Mutating an antibody against a Syntrophus response regulator receiver domain

The target is a response regulator receiver domain protein from unclassified Syntrophus: MLKILLVRRDADSLSSLSSALGGYKEVELETASSGEEALTLLSGRTADLVVADENLGDMTGIELSRRLVNVNPMINCAVVSSLSPEEFHEATEGLGIMSQLPEHSTAHDAEIVISTLKCIKGILD

The starting antibody Fv, with its heavy chain (HC) and light chain (LC) each numbered sequentially: VH: EVKLEESGGGLVQPGGSMKLSCAASGFDSSIIRMDWVRQSPEKGLEWVAEINSEIDNYATNYAESVKGRFTISRDDSRSVVYLQMNNLKPEDTGIYYCTGYSLQYWGQGTTLTVSS VL: DIVLTQSPASLAVSLGQRATISCRASESLRSGSENRLNWFQQKAGQPPKFLIYAASSRMSGVPARFSGSGSGTDFSLIIHPVEEDDTAVYFCQQNVSDTLTFGGGTKLEIK

Backbone model:
Amino acid sequence: MLKILLVRRDADSLSSLSSALGGYKEVELETASSGEEALTLLSGRTADLVVADENLGDMTGIELSRRLVNVNPMINCAVVSSLSPEEFHEATEGLGIMSQLPEHSTAHDAEIVISTLKCIKGILD
Amino acid sequence: EVKLEESGGGLVQPGGSMKLSCAASGFDSSIIRMDWVRQSPEKGLEWVAEINSEIDNYATNYAESVKGRFTISRDDSRSVVYLQMNNLKPEDTGIYYCTGYSLQYWGQGTTLTVSS
Amino acid sequence: DIVLTQSPASLAVSLGQRATISCRASESLRSGSENRLNWFQQKAGQPPKFLIYAASSRMSGVPARFSGSGSGTDFSLIIHPVEEDDTAVYFCQQNVSDTLTFGGGTKLEIK
């Protein structure tokens, strides 16, 4: 069972990615509508992956990923960002981000995320 | 652009066999789960089979109504998914759709008619 | 297999009216906090089109007049106001179990 927390301000955001993730029966998908809601949920339960939208209203996805290191550094993060790859690397250096997702993430990006997460868990286990 | 194109449908007698193909283009189909879904006036939409990607060891699942008669397979080097259908029955008549990305993308379908 | 029972089998509505389509599952469709019930629209001569996922979330490009609700075993698709372009068959679909299943469909006609 892969536990994924999707963090997005608007319910319509990332719909193709979210719908594709929900198509996997081995995926248990939870949602949060802000960075603070996500942090509250994760204080009482675990996740294998957090997928964070670029702008959560109260913070950015990158800022959330930074906060998550202090909560549980074993949680993987995939973050939506419009930054160039070089800028993203600089902004997330030392955070161990699993992947940068494009601003208009698709169902294909969900497949890549799931494949990457399965590969990571296989290596760690 | 994502494109799924089914082929291989036609007329076949009960007890016969037919092989359907689904050609995928415009994306890397090798990393995704692919499904066949069929449709008939009597039963409506009916999921038939799925085949997973290499990361899941190409695991397959079948609807109970087709187990033992149908085989889903894939050739990732050609970006094609197949459905081998044996011991066909009139109840198998319908339009067969190839789908990907958790049913977000569908082909136009290919029609199978099982009749004497 | 999870059985999805749709009602009504067909309905005819006038432009601007509300159409309500029900889907009842033989067992709970919950996975975590998500209800894994999807809605599809199929117009004549076309493959199905994905409308609603997770019971109530619209796919990109789906008009706000389409809404989904429900949890556990009882779900609804509401179309309000109905437009001529909405003439189609509507299917619910679950992805909780290893075997995917669809409802029997509901034909919506404009009167």
């Amino acid at each position: 069972m892969l536990k994924i927390l999707l963090v997005r301000r608007d319910a319509d955001s990332l719909s193709s990615l979210s719908s594709a993730l929900g198509g996997y029966k081995e995926v248990e998908l939870e949602t949060a509508s802000s960075g603070e809601e996500a942090l509250t949920l994760l204080s009482g339960r675990t996740a294998d992956l957090v997928v964070a939208d670029e702008n959560l209203g109260d913070m950015t996805g990158i800022e959330l990923s930074r906060r998550l290191v202090n909560v549980n550094p074993m949680i993987n993060c995939a973050v939506v960002s419009s930054l160039s790859p070089e800028e993203f690397h600089e902004a997330t250096e030392g955070l161990g981000i699993m992947s940068q997702l494009p601003e208009h993430s698709t169902a294909h990006d969900a497949e890549i995320v799931i494949s990457t997460l399965k590969c990571i868990k296989g290596i760690l286990d | 652009e994502v494109k799924l194109e089914e082929s291989g449908g036609g007329l076949v007698q009960p007890g016969g066999s037919m092989k359907l193909s689904c050609a995928a283009s415009g994306f890397d189909s090798s990393i995704i789960r692919m499904d066949w879904v069929r449709q008939s006036p009597e039963k409506g939409l009916e999921w038939v089979a799925e085949i997973n990607s290499e990361i899941d060891n190409y695991a397959t699942n079948y609807a109970e109504s087709v187990k033992g008669r149908f085989t889903i397979s894939r050739d990732d080097s050609r970006s094609v998914v197949y459905l081998q259908m044996n011991n066909l029955k009139p109840e198998d008549t319908g339009i067969y759709y190839c789908t990907g990305y958790s049913l977000q993308y569908w082909g136009q379908g290919t029609t199978l008619t099982v009749s004497s | 297999d999870i059985v999805l029972t749709q009602s009504p089998a067909s309905l005819a509505v006038s432009l601007g009216q509300r159409a309500t389509i029900s889907c009842r599952a033989s067992e709970s469709l919950r996975s975590g906090s998500e209800n894994r019930l999807n809605w599809f629209q199929q117009k004549a001569g076309q493959p199905p089109k994905f409308l609603i996922y997770a019971a109530s979330s619209r796919m990109s490009g789906v008009p706000a007049r389409f809404s989904g609700s429900g949890s556990g075993t009882d779900f609804s698709l509401i179309i309000h106001p109905v437009e001529e372009d909405d003439t189609a068959v509507y299917f619910c679909q679950q992805n909780v179990s290893d075997t995917l299943t669809f409802g029997g469909g509901t034909k919506l006609e404009i009167k």

Every structure and binding effect here is a computed prediction, and none comes from a measurement.

1. Does LC R36F/R58F make the antibody a weaker binder? Result: Yes, it is predicted to be far weaker. In the starting design, LC R36 hydrogen-bonds to the backbone of target G22, Y24 and V27, while LC R58 forms a salt bridge with target D12. Phenylalanine can do neither job, which may be why no reliable pose emerges, though the two losses cannot be weighed separately.

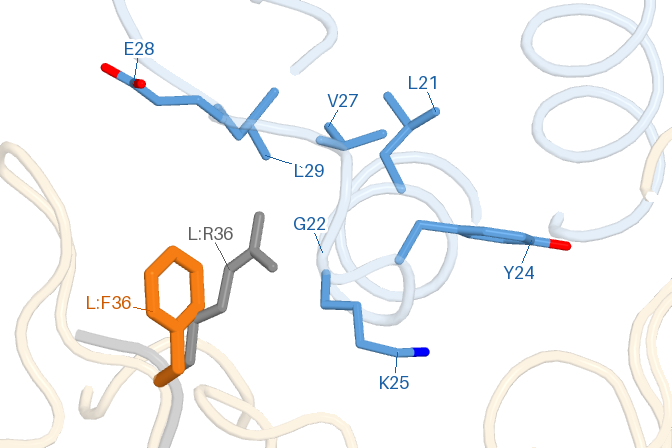
LC R36F overlaid on the earlier pose near target G22, Y24 and V27, with the old side chain gray, the new one orange and target residues blue. In every panel, a dashed line is a polar contact in that particular model; the text counts only contacts that most of the models share.

2. With HC Y101L, would the antibody hold the target more firmly? Result: No, about as firmly as before in the model. The tyrosine in CDR-H3 packs against target A107, H108 and E111 and hydrogen-bonds to H108. Leucine gives up the bond but keeps all three packing partners, and HC F27 and D28 pick up contacts with target H108. Packing may matter more here than the hydroxyl does. The starting design stays.

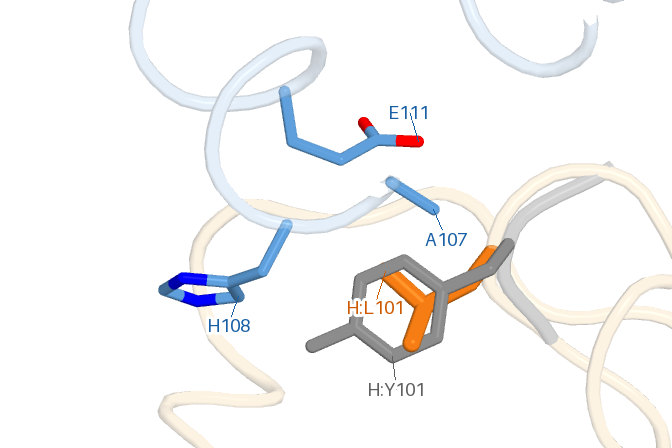
HC Y101L beside target A107, H108 and E111.

3. Would you call LC M59Q a stronger or weaker binder? Result: Much weaker, according to the prediction. The methionine in CDR-L2 rests against target S19 on a helix, and with glutamine the complex cannot be placed with confidence. The two side chains are similar in length, so the likely problem is putting a polar amide where a nonpolar group fits.

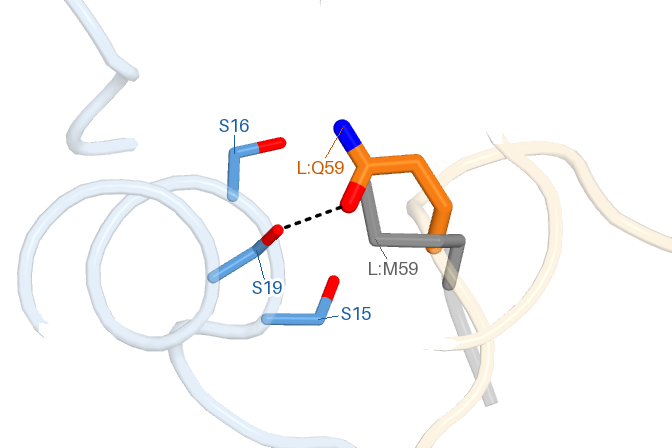
LC M59Q with target S15, S16 and S19.

4. Can LC G32K be regarded as beneficial? Result: No, it is predicted to be strongly detrimental. The glycine in CDR-L1 only grazes target E28 and E30. Lysine looks a natural partner for these acids, yet it packs against E28 without forming a salt bridge. Meanwhile LC E34 loses its packing on target L29, and LC R36 its packing on target G22. The loop may need glycine's small size or flexibility.

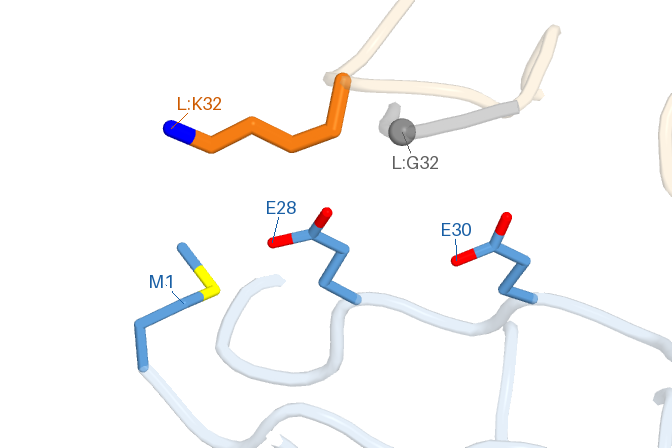
LC G32K with target M1, E28 and E30.

5. LC G32Y/R36T: good idea or bad idea for binding? Result: Bad idea; predicted binding drops sharply. No dependable pose is found. Tyrosine adds bulk where the glycine hardly meets the target, and threonine is probably too short to replace the arginine's bonds to the backbone of target G22, Y24 and V27. Both positions figured in earlier setbacks, so either mutation could be responsible.

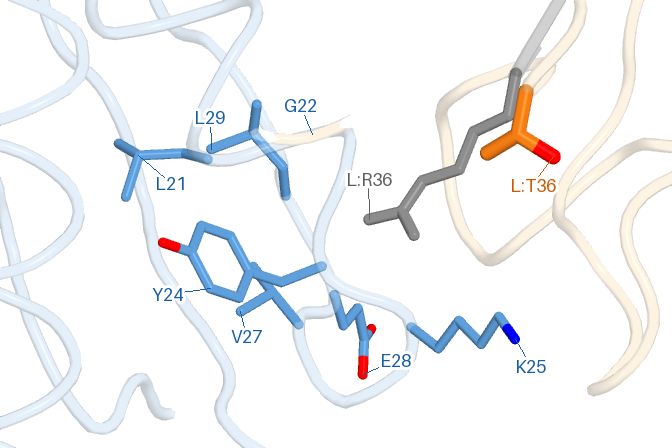
LC R36T with target G22, Y24, V27 and their neighbors.

6. What's the binding verdict on LC S31Y/E34Q? Result: Favorable, with stronger binding predicted. LC S31 merely brushes target V27, E28 and L29, whereas the tyrosine packs against target M1. At LC 34, glutamate packing on target L29 gives way to glutamine packing on target E28. Removing a negative charge near that acidic strand plausibly helps, as may the ring, but neither is tested alone. The pose also shifts: HC R33 gains packing on target K25 and HC Y101 on target Y24, while backbone bonds to target S16 and G22 are among those lost. Both mutations carry forward in the best design so far.

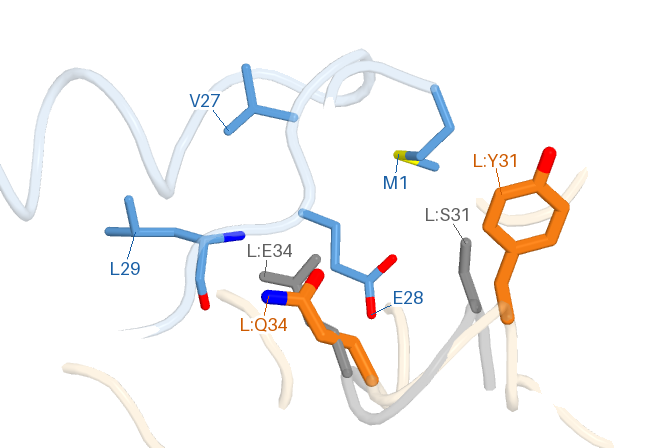
LC S31Y/E34Q near target M1, V27, E28 and L29, with the old binder overlaid on the new pose.

7. Does HC D56Y/Q104N weaken binding? Result: Yes, by a wide margin in the prediction. HC D56 forms a salt bridge with target K118, and in the shifted pose HC Q104 hydrogen-bonds to the backbone of target A20. Tyrosine removes the charge, and asparagine, one carbon shorter than glutamine, may fall short of that backbone. The variant has no trustworthy pose to check either idea against.

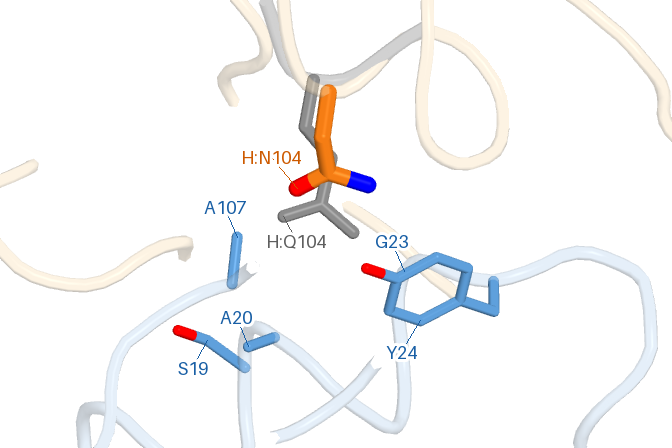
HC Q104N overlaid on the earlier pose near target S19, A20 and G23.

8. Would HC I55L/Y101R give a firmer hold? Result: No, the modelled hold is far less firm. HC I55 packs against target K118, while HC Y101 lies against target Y24, A107, H108 and E111. The variant's placement is uncertain. Leucine is a mild substitute for isoleucine, so a charged arginine replacing the well-packed ring is the likelier cause, although this pair cannot establish that.

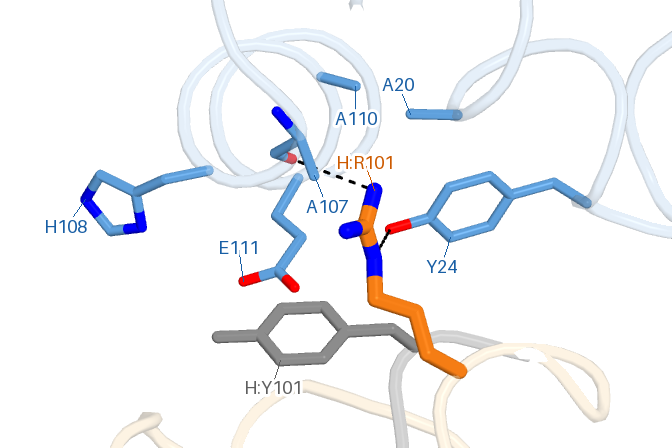
HC Y101R with target Y24, A107, H108 and E111.

9. Is HC D56Y/LC Y31W a stronger or weaker binder? Result: Weaker, as computed. HC Y56 packs against target K118 and L124 in place of the aspartate's salt bridge, and LC W31 touches target M1 just as tyrosine did. HC R33 also loses its packing on target K25. Both rounds containing HC D56Y fare worse, suggesting that packing is a poor substitute for the charge pair, but each includes a second mutation.

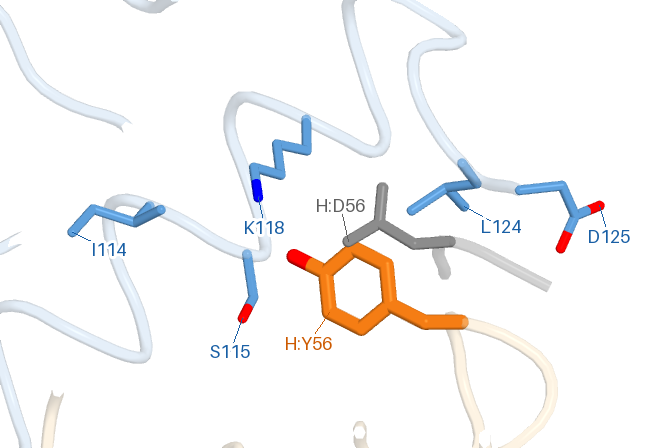
HC D56Y with target S115, K118 and L124.

10. Can HC R33Y/S102K be counted as helpful? Result: No, the prediction is that it harms binding. At HC 33, a salt bridge with target E26 becomes a neutral hydrogen bond. HC S102 bonds to the backbone of target G23 and K25; lysine keeps only the G23 bond and brings its positive charge near K25. The pose moves, and LC Y31 leaves target M1. New packing by HC K102 on target A20 and G23 apparently does not make up for these changes.

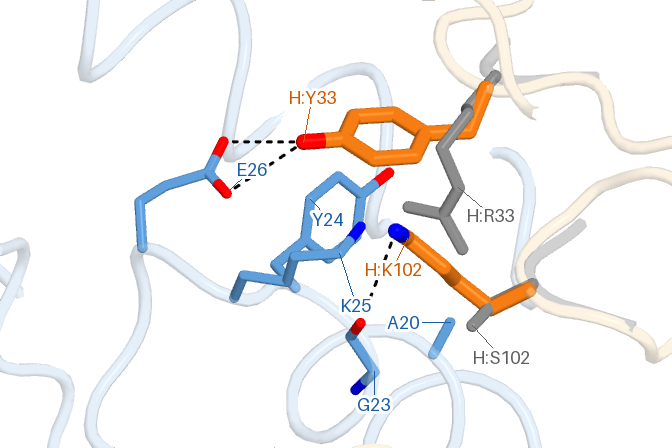
HC R33Y/S102K near target G23, Y24, K25 and E26, with the old binder overlaid on the new pose.

11. HC S102W: good idea or bad idea? Result: Bad idea; expected affinity falls steeply. The serine sits against target Y24, close enough to hydrogen-bond to the backbone on either side, at G23 and K25. With tryptophan, the model settles on no convincing arrangement. Taken with the lysine variant, this suggests a tight spot suited to a small polar residue.

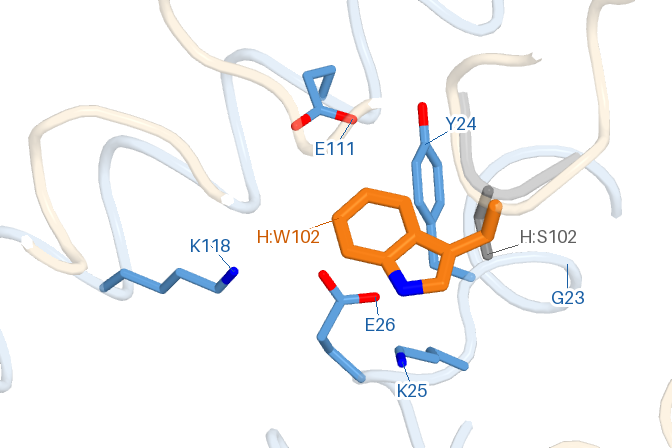
HC S102W overlaid on the earlier pose near target G23, Y24 and K25.

12. What's the verdict on HC I55R? Result: Indifferent, with no real change in predicted binding. The isoleucine in CDR-H2 packs against target K118. Arginine instead packs against target S115 and C119 and hydrogen-bonds to both the side chain and backbone of S115, while LC R36 loses its packing on target K25. The new bonds may only repay the cost of taking arginine out of water. The isoleucine stays.

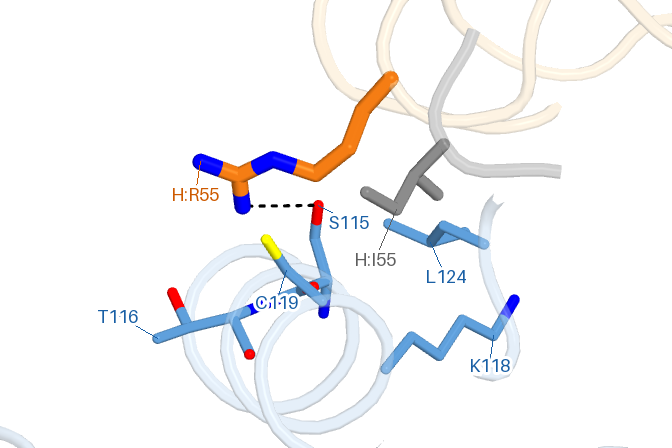
HC I55R with target S115, K118 and C119.

13. Does LC V96L make for a weaker binder? Result: Not weaker; it is predicted to be stronger, in fact. Neither valine nor leucine at this CDR-L3 position keeps steady contact with the target. Elsewhere, LC S33 loses its hydrogen bonds to target E28, and LC R36 its packing on target K25, so the contacts do not explain the gain. An indirect effect on loop shape is possible. LC V96L joins the best design so far.

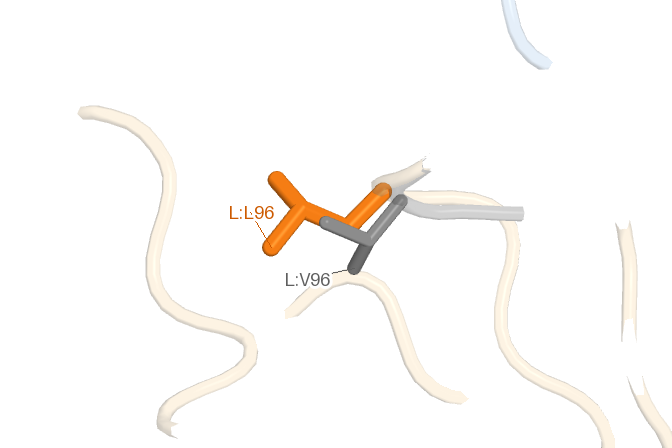
LC V96L, with no target residue close enough to be drawn.

14. Would the antibody grip more firmly with HC Y101K? Result: No, far less firmly in the model. The tyrosine packs against target H108 and E111 and hydrogen-bonds to H108. Lysine might seem a match for E111, but no credible pose results. Since leucine was tolerated in the starting design and the arginine variant also fared badly, this site appears to prefer uncharged bulk to a positive charge.

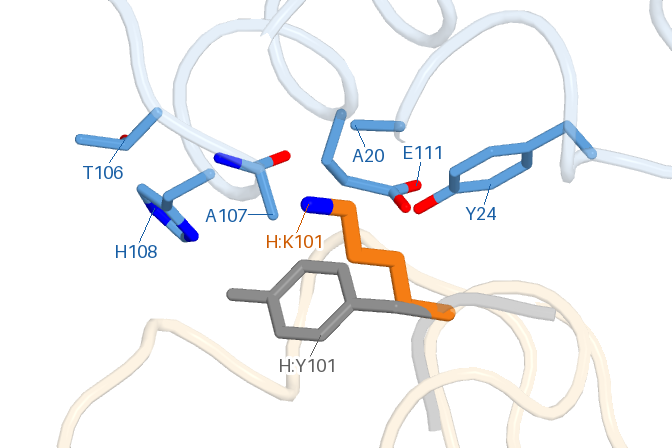
HC Y101K overlaid on the earlier pose near target A107, H108 and E111.

15. Would you call HC I55V stronger or weaker? Result: Neither; predicted binding is comparable. In the best design so far, the isoleucine only skims target S115, K118 and C119. Valine, one carbon smaller, packs against K118 and C119 to no clear benefit. With arginine also neutral here, the position seems to be a forgiving edge of the interface. The mutation is not kept.

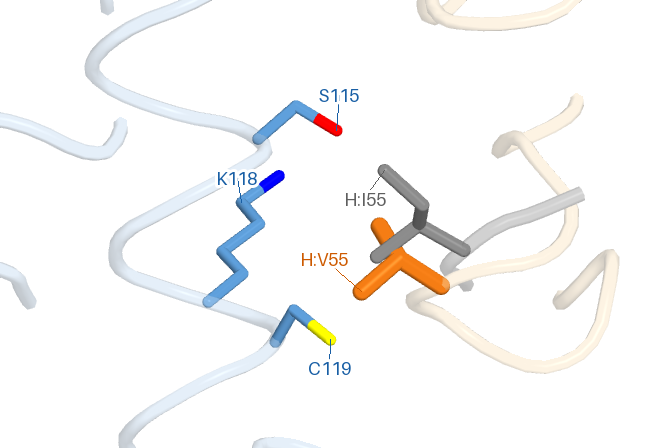
HC I55V with target S115, K118 and C119.

16. Can HC M34V be regarded as beneficial? Result: No, it is computed to be inconsequential. Neither methionine nor valine makes lasting contact with the target from this CDR-H1 position. Swapping one nonpolar side chain for another presumably leaves the binding surface much as it was, and the methionine is retained.

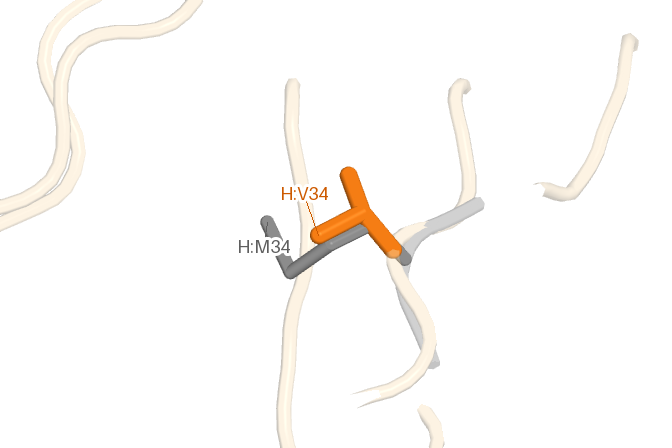
HC M34V, with no target residue near enough to be shown.

The best design overall comes from round 13 and carries LC S31Y/E34Q/V96L. It has a confidently modelled interface and is predicted to bind far better than the start: VH: EVKLEESGGGLVQPGGSMKLSCAASGFDSSIIRMDWVRQSPEKGLEWVAEINSEIDNYATNYAESVKGRFTISRDDSRSVVYLQMNNLKPEDTGIYYCTGYSLQYWGQGTTLTVSS VL: DIVLTQSPASLAVSLGQRATISCRASESLRYGSQNRLNWFQQKAGQPPKFLIYAASSRMSGVPARFSGSGSGTDFSLIIHPVEEDDTAVYFCQQNLSDTLTFGGGTKLEIK

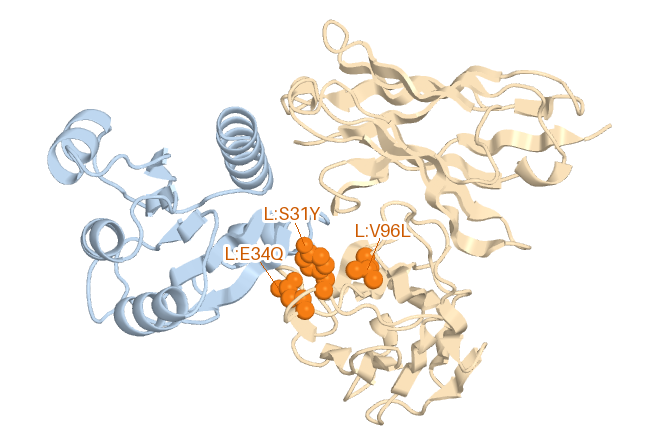
The whole final complex, with the target pale blue, the binder pale orange and the side chains that differ from the start as orange spheres.

So what does this target want? The predictions favor a binder that meets the backbone of target G23 to V27 with hydrogen bonds, from a long arginine at LC 36 and a small serine at HC 102. HC Q104 adds a bond to the backbone of target A20. They also favor keeping three salt bridges: HC R33 with target E26, HC E50 with target K25 and HC D56 with target K118. HC E50 is never varied, and HC R33, D56 and Q104 and LC R36 are changed only in pairs, so their individual importance is inferred.

For packing, the predictions favor an uncharged, bulky residue at HC 101 against target H108 and E111, alongside HC I31 and I32, and methionine at LC 59 against target S19. In CDR-L1, the preferred combination is tyrosine at LC 31 against target M1, glycine at LC 32 and neutral glutamine at LC 34 beside target E28. Leucine at LC 96 is favored despite having no steady contact, while the changes at HC 55 and HC 34 make little difference on their own.

The changes to avoid, by these predictions, are large side chains at HC 102 or LC 32, a polar amide at LC 59, positive charge at HC 101, and probably any loss of the LC 36 arginine or the salt bridges. A nearby target glutamate is not reason enough to add a lysine, as both LC G32K and HC Y101K are predicted to weaken binding greatly.